Mutating a minibinder against a bacterial purine NTP pyrophosphatase

Target, purine NTP pyrophosphatase: MLQFVSSNPNKARELEEILQISIQMKPLEMMEIQTDDLTELVAHKARNAFRLSPSPLLVEDTSLYFEQWGNLPGPFIKWFIKSLTLEKLVDLLFHGENHKARAVCILAFTFDGEKVHCFEGEVLGEIVFPRGNCGFGWDPIFQPIGSQKTFGEMTPTEKQSFSMRERAAHAFKQSAIAQAVQN

Starting binder: DSEEEIRIFRVESLDLAEAGKISFFEYGDLQEDKYNELKAKDPNFSDEYKNWAQSLKSFIKEFAKSQ

Structure prediction before any mutation:
Amino acid sequence: MLQFVSSNPNKARELEEILQISIQMKPLEMMEIQTDDLTELVAHKARNAFRLSPSPLLVEDTSLYFEQWGNLPGPFIKWFIKSLTLEKLVDLLFHGENHKARAVCILAFTFDGEKVHCFEGEVLGEIVFPRGNCGFGWDPIFQPIGSQKTFGEMTPTEKQSFSMRERAAHAFKQSAIAQAVQN
Amino acid sequence: DSEEEIRIFRVESLDLAEAGKISFFEYGDLQEDKYNELKAKDPNFSDEYKNWAQSLKSFIKEFAKSQ
């Protein structure tokens, strides 16, 4: 069973569906470093998780970048939403005309807490006023390129065809690590 | 010290497995062998390494079967 260190059951459910393997969610209380480098953040998270639960494990972090705002909100998106609400966050962005966004998921895997392997998935889209009540988090405000729907308006199957988490998980499944373990 | 020896061994054996010089099943087995070696030299050596080695072998078996 693959250990997934997260307190987010929605992420665990999505990953289990994508990877087609049993996932054991482990909600560990951890401090997160403050950085806008998502790879550094997730690698640090993986090492901390291993120190607290020494077992092969997976961690995840997802960031939402507004082109108008450079590297923000980035990995801090959950703090922006907690402090403002989705509607207020969108209101702030709409003071400018550029509403393009980039959603990035990084999965980090480690066998031993020393070497950390990262797998990235990216989806481009636009920020819109919230639509839909499916999914979780900022799903209602993100409309991926190629769809007329926000993630919040999509079924799980529809979201998977656009999802940055699907792309990161697929990169993990195709990795030399995943292939070599099968031999 | 034993802790540093283990850290070096973990890294080197994983590098060998990733390079295809040993299988991941061998990588798992080597960790239990290394624990037994160090435990024989130092009876106070922590069982945490053994617990990790068991989790590692269990993960390798399960992940290999998932496909």

All structures and outcomes here came from computational prediction rather than measurement, so real binding may differ.

Design 1. Engineered into the starting binder, Phe63Leu was predicted to leave binding about the same. In the binder's third helix, Phe63 had packed against target Ile21, Phe172, Ala178 and Val181. The smaller leucine kept only Ala178 and Val181, but binder Glu62 and Gln67 picked up Ile21 and Ala178, which may have compensated. The starting binder remained the incumbent.

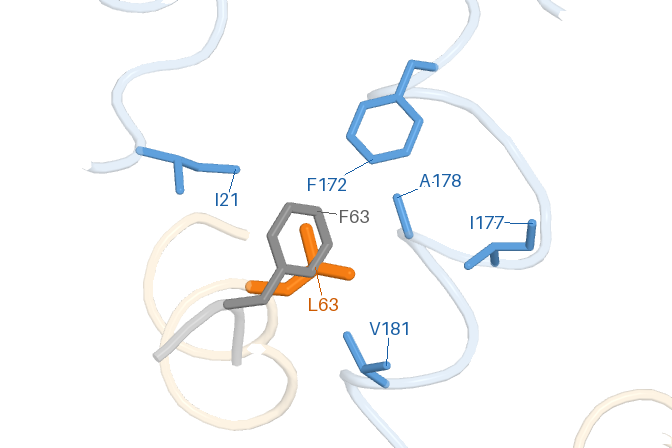
Phe63Leu near target Ile21, Phe172, Ala178 and Val181, with the old side chain gray, the new one orange and target residues blue. Each close-up shows one of several predicted models, with close polar atoms joined by dashes; some don't hold up in repeat predictions, and the text doesn't count them.

Design 2. The Tyr27Trp+Trp52Tyr+Phe63Leu variant was predicted to associate far more readily than the incumbent. Trp27, in helix 2, packed on target Phe111 as tyrosine had. Tyr52, in helix 3, kept tryptophan's hydrogen bond to the target Phe111 backbone and its packing on target Phe50 and Ser55, while trading Asp112 for Pro54 and Pro56. Leu63 now lay against target Phe172 and Val181. Aromatic rings stack well on proline, so Tyr52 may have fitted this loop better, but neither aromatic swap was tested alone. All three mutations were carried forward.

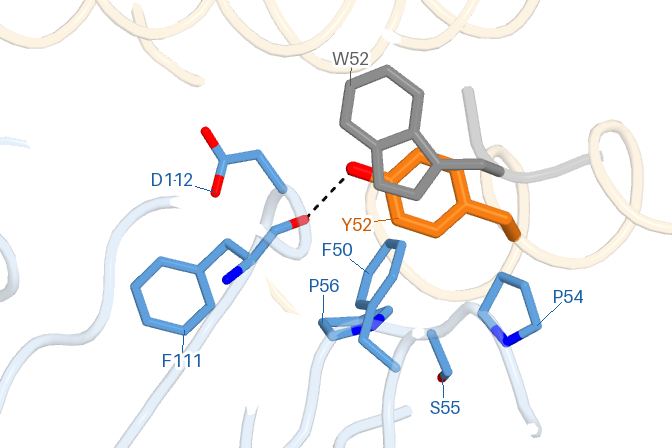
Trp52Tyr beside target Phe50, Pro54, Ser55, Pro56, Phe111 and Asp112.

Design 3. Arg7Lys+Tyr52Arg+Ser55His, within the binding region, strongly disfavored predicted binding, and no reliable complex emerged. In the incumbent, Arg7 in helix 1 had formed a salt bridge with target Glu114, and binder Ser55 had sat against target Pro56, sharing a backbone hydrogen bond with target Met1. Replacing the Tyr52 ring with a flexible cation or crowding the serine's spot could each have hurt, but the effects were inseparable.

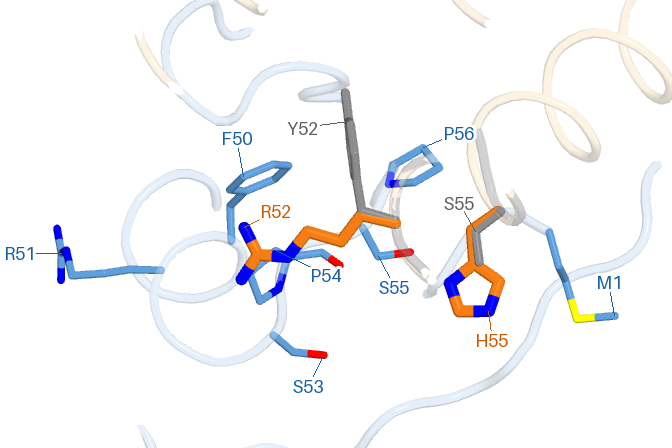
Tyr52Arg+Ser55His overlaid on the incumbent's pose, near target Met1, Phe50, Pro54 and Pro56.

Design 4. With Glu18Arg, predicted binding suffered badly, and the model could not place the binder with confidence. Glu18, in helix 1, had packed against target Lys115 and made a salt bridge with it. Reversing the charge presumably turned that attraction into repulsion, so glutamate stayed.

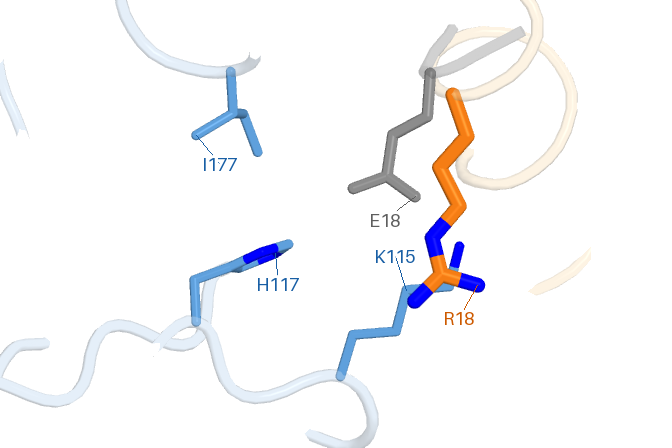
Glu18Arg overlaid on the incumbent's pose, near target Lys115 and His117.

Design 5. Glu48Arg was a predicted improvement on the incumbent. Glu48, in helix 3, had only packed on target Pro54. Arginine kept that contact and added a hydrogen bond to the target Arg51 backbone, while binder Tyr49 also settled onto Pro54. Unlike glutamate, arginine can donate to a backbone carbonyl, which likely helped. This became the incumbent.

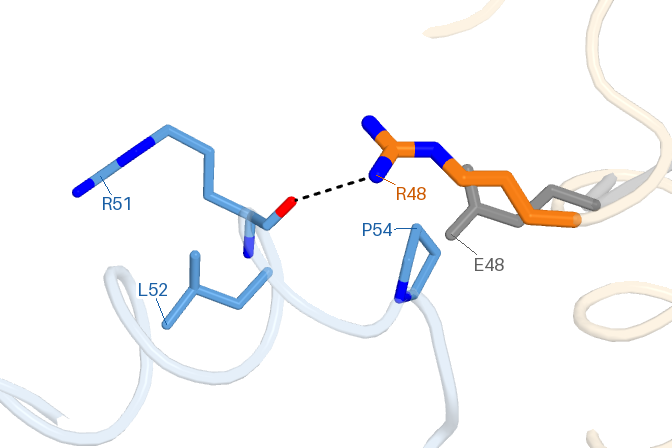
Glu48Arg beside target Arg51, Leu52 and Pro54.

Design 6. Introduced into the incumbent, Leu63Met was predicted to loosen binding greatly. Leucine had packed on target Phe172 and Val181, whereas methionine merely grazed target Ile21, and binder Phe59 lost its own contact with Ile21. Since phenylalanine and leucine had performed alike here, the patch probably suited a bulky ring or branched group better than a slender, flexible chain.

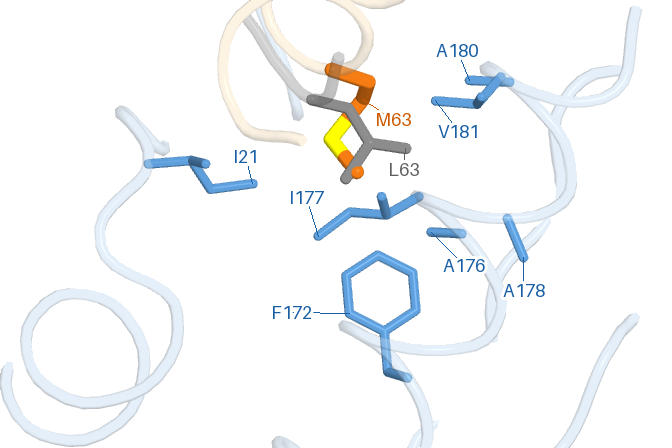
Leu63Met near target Ile21, Phe172 and Val181.

Design 7. The Arg48Phe+Phe59Leu+Glu62Leu variant, altered along helix 3, was expected to associate less readily than the incumbent. Phe48 still touched target Pro54 but could not replace arginine's hydrogen bond. Leu59 kept target Leu2 and Pro56 and gained Phe109, but gave up Ile21 and Phe111. Leu62 packed on target Met1 and Ile21, without glutamate's hydrogen bonds to the side chain and backbone of target Ser22. The binder also shifted position. Extra hydrophobic surface apparently did not make up for these losses, though no one mutation could be blamed.

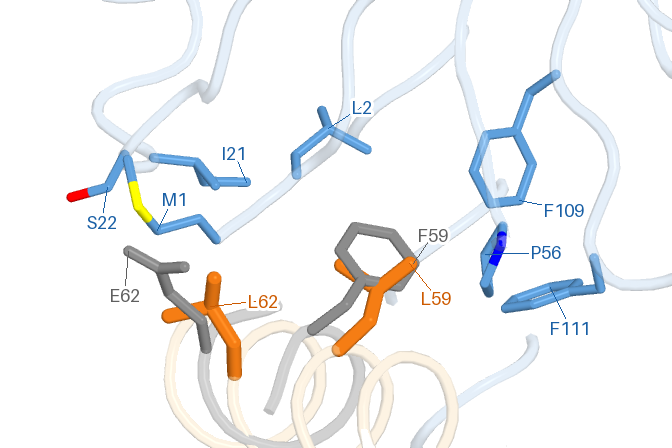
Phe59Leu+Glu62Leu near target Met1, Leu2, Ile21, Ser22, Pro56 and Phe111.

Design 8. Arg48Gln+Tyr49Phe+Phe59Ile weighed heavily against predicted binding, leaving no dependable pose. Arg48 and Tyr49 had both rested on target Pro54, and Phe59 had spanned target Leu2, Ile21, Pro56 and Phe111. Shorter side chains at 48 and 59 may have fallen short of their partners, though the lost hydroxyl at 49 could also have mattered.

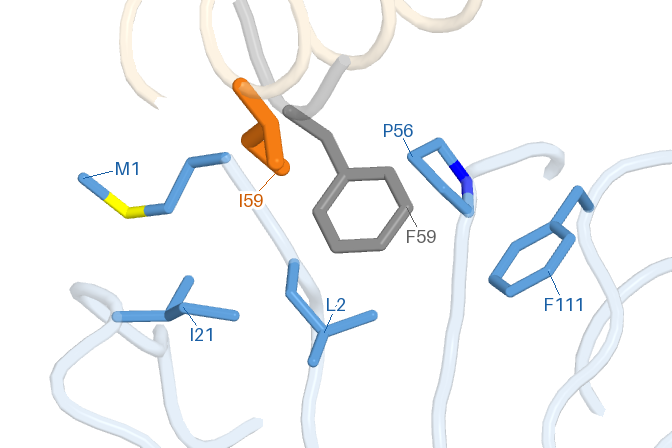
Phe59Ile overlaid on the incumbent's pose, among target Leu2, Ile21, Pro56 and Phe111.

Design 9. As for Phe59Val alone, predicted binding fell sharply. Valine touched target Met1, Leu2 and Pro56 but no longer reached Ile21 or Phe111, and binder Ser55 lost its backbone hydrogen bond to Met1. This hydrophobic pocket seemed to need the full ring, consistent with the leucine and isoleucine variants. Valine is also a poor helix former.

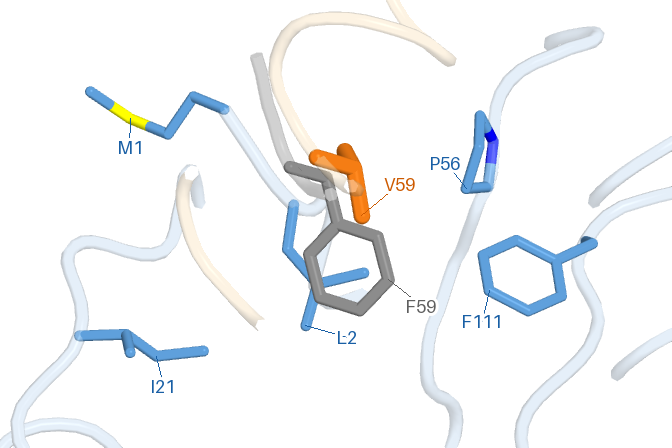
Phe59Val among target Met1, Leu2, Ile21, Pro56 and Phe111.

Design 10. Tyr49Leu was a large predicted regression, with no trustworthy placement on the target. Tyr49's only target partner had been Pro54, which a flat ring may cover better than leucine. Yet design 2 had done well without that contact, so it did not fully explain the drop.

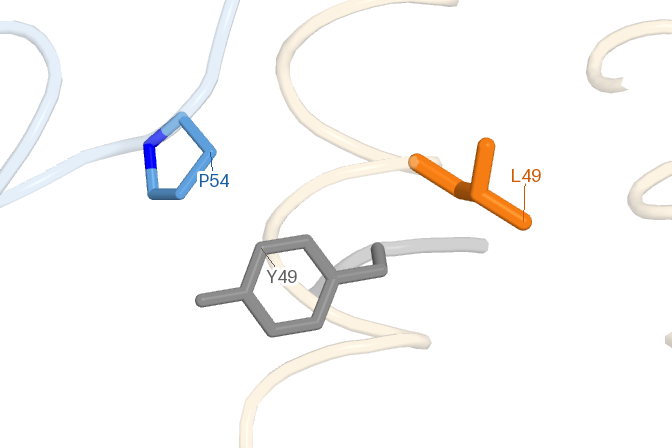
Tyr49Leu overlaid on the incumbent's pose, beside target Pro54.

Design 11. Built into the incumbent, Glu18Arg+Ser55Ala+Ser58Ile was predicted to weaken binding severely, and the pose became uncertain. Binder Ser55 had nestled by target Met1 and Pro56, while Ser58, also in helix 3, had only brushed Met1. The charge reversal facing target Lys115 had been enough to do this in design 4, so little could be learned about either serine.

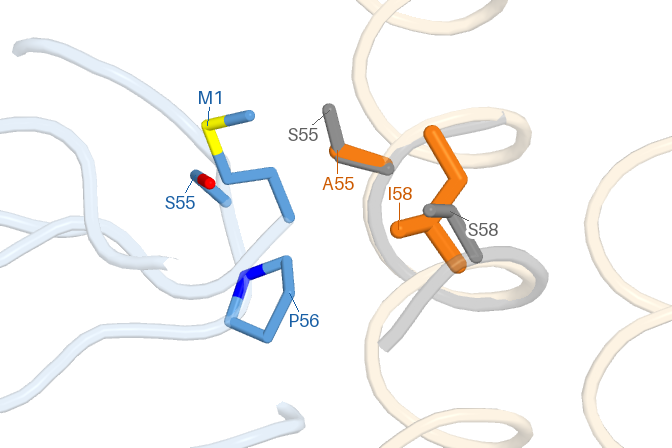
Ser55Ala+Ser58Ile overlaid on the incumbent's pose, near target Met1 and Pro56.

Design 12. The Phe25Leu variant was predicted to bind less readily than the incumbent. Phe25, in helix 2, had made only glancing contact with target Val181, and leucine had no consistent partner. Binder Phe24 moved from target Ile177 to Phe111. So small a direct loss hardly explained the result, although the ring may have helped position its neighbors.

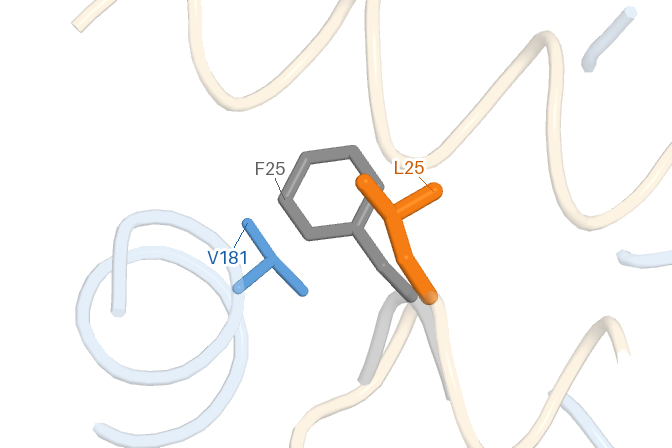
Phe25Leu near target Val181.

Design 13. Gln67His, at the binder's C-terminus, disfavored binding in the model. Glutamine had hydrogen bonded to the backbones of target Lys173 and Ala178 and packed on Ala178 and Gln182. Histidine engaged only Gln182, through packing and a hydrogen bond. Its stiffer ring probably could not reach the backbone groups that the flexible amide had.

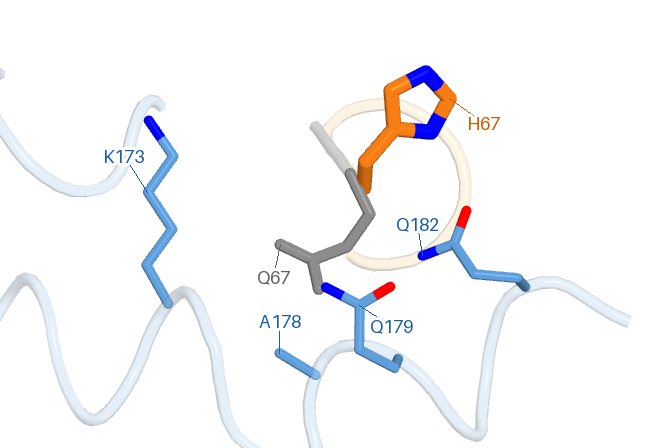
Gln67His near target Lys173, Ala178 and Gln182.

Design 14. With Val11Ile+Glu18His+Glu62Lys, predicted binding suffered greatly, and no convincing complex formed. Val11, in helix 1, had packed on target Glu114, Glu18 had paired with target Lys115, and Glu62 had hydrogen bonded to target Ser22. Losing the glutamates seemed a likelier cause than enlarging the valine, though this design could not separate them.

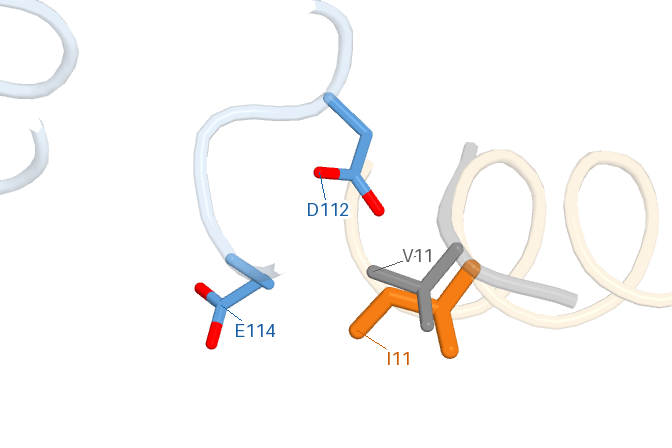
Val11Ile overlaid on the incumbent's pose, near target Asp112 and Glu114.

Design 15. Ser23Thr+Glu62Asn+Ala64Ser marked a steep predicted decline from the incumbent. Loop position 23 only skimmed target Asn183 before and after, and position 64, in helix 3, stayed marginal near target Val181. The clearest change was at 62, where the shorter asparagine lost target Ile21 and Ser22 and just grazed Met1. That was the likeliest cause, although it was not isolated.

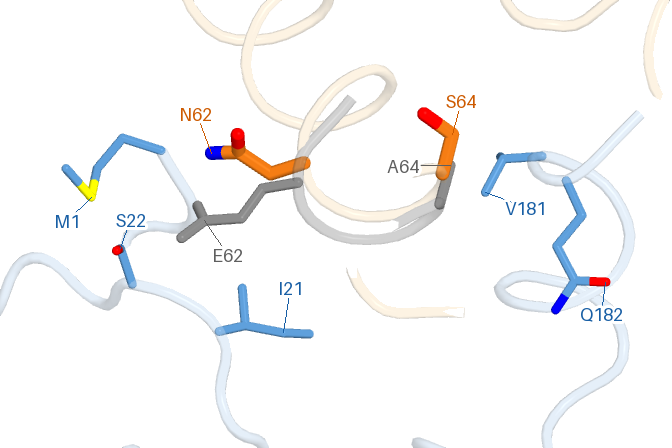
Glu62Asn+Ala64Ser near target Met1, Ile21, Ser22, Val181 and Gln182.

The best binder overall was design 5, carrying Tyr27Trp+Glu48Arg+Trp52Tyr+Phe63Leu. It had a confidently modelled interface and was predicted to bind far better than the start.

Final binder: DSEEEIRIFRVESLDLAEAGKISFFEWGDLQEDKYNELKAKDPNFSDRYKNYAQSLKSFIKELAKSQ

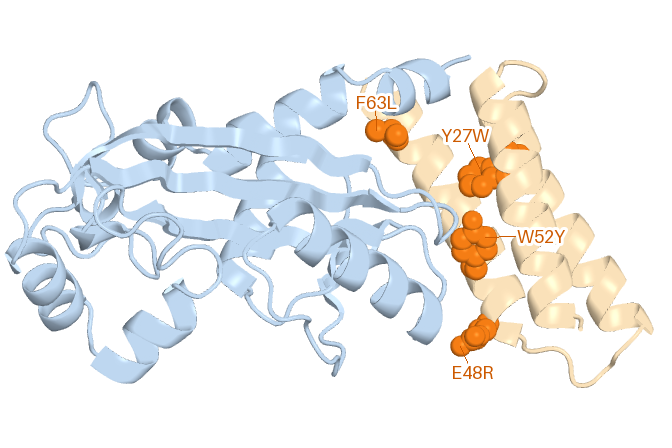
The final complex, with the target pale blue, the binder pale orange and side chains changed from the start as orange spheres.

For this target, the predictions favored a hydrophobic face built mainly on binder helix 3: Phe59 against target Leu2, Ile21, Pro56 and Phe111, and Leu63 against target Phe172 and Val181. Binder Tyr49 and Tyr52 covered the target's proline-bearing loop, with Trp27 on target Phe111, though Trp27 and Tyr52 were only favored as part of a set.

Around that face, the predictions favored an acid at binder position 18 for target Lys115, and long hydrogen bonding side chains: Arg48 for the target Arg51 backbone, Gln67 for the target Lys173 and Ala178 backbones, and probably Glu62 for target Ser22. They argued against a positive charge at 18, methionine at 63, histidine at 67, and aliphatic replacements for the rings at 25, 49 and 59.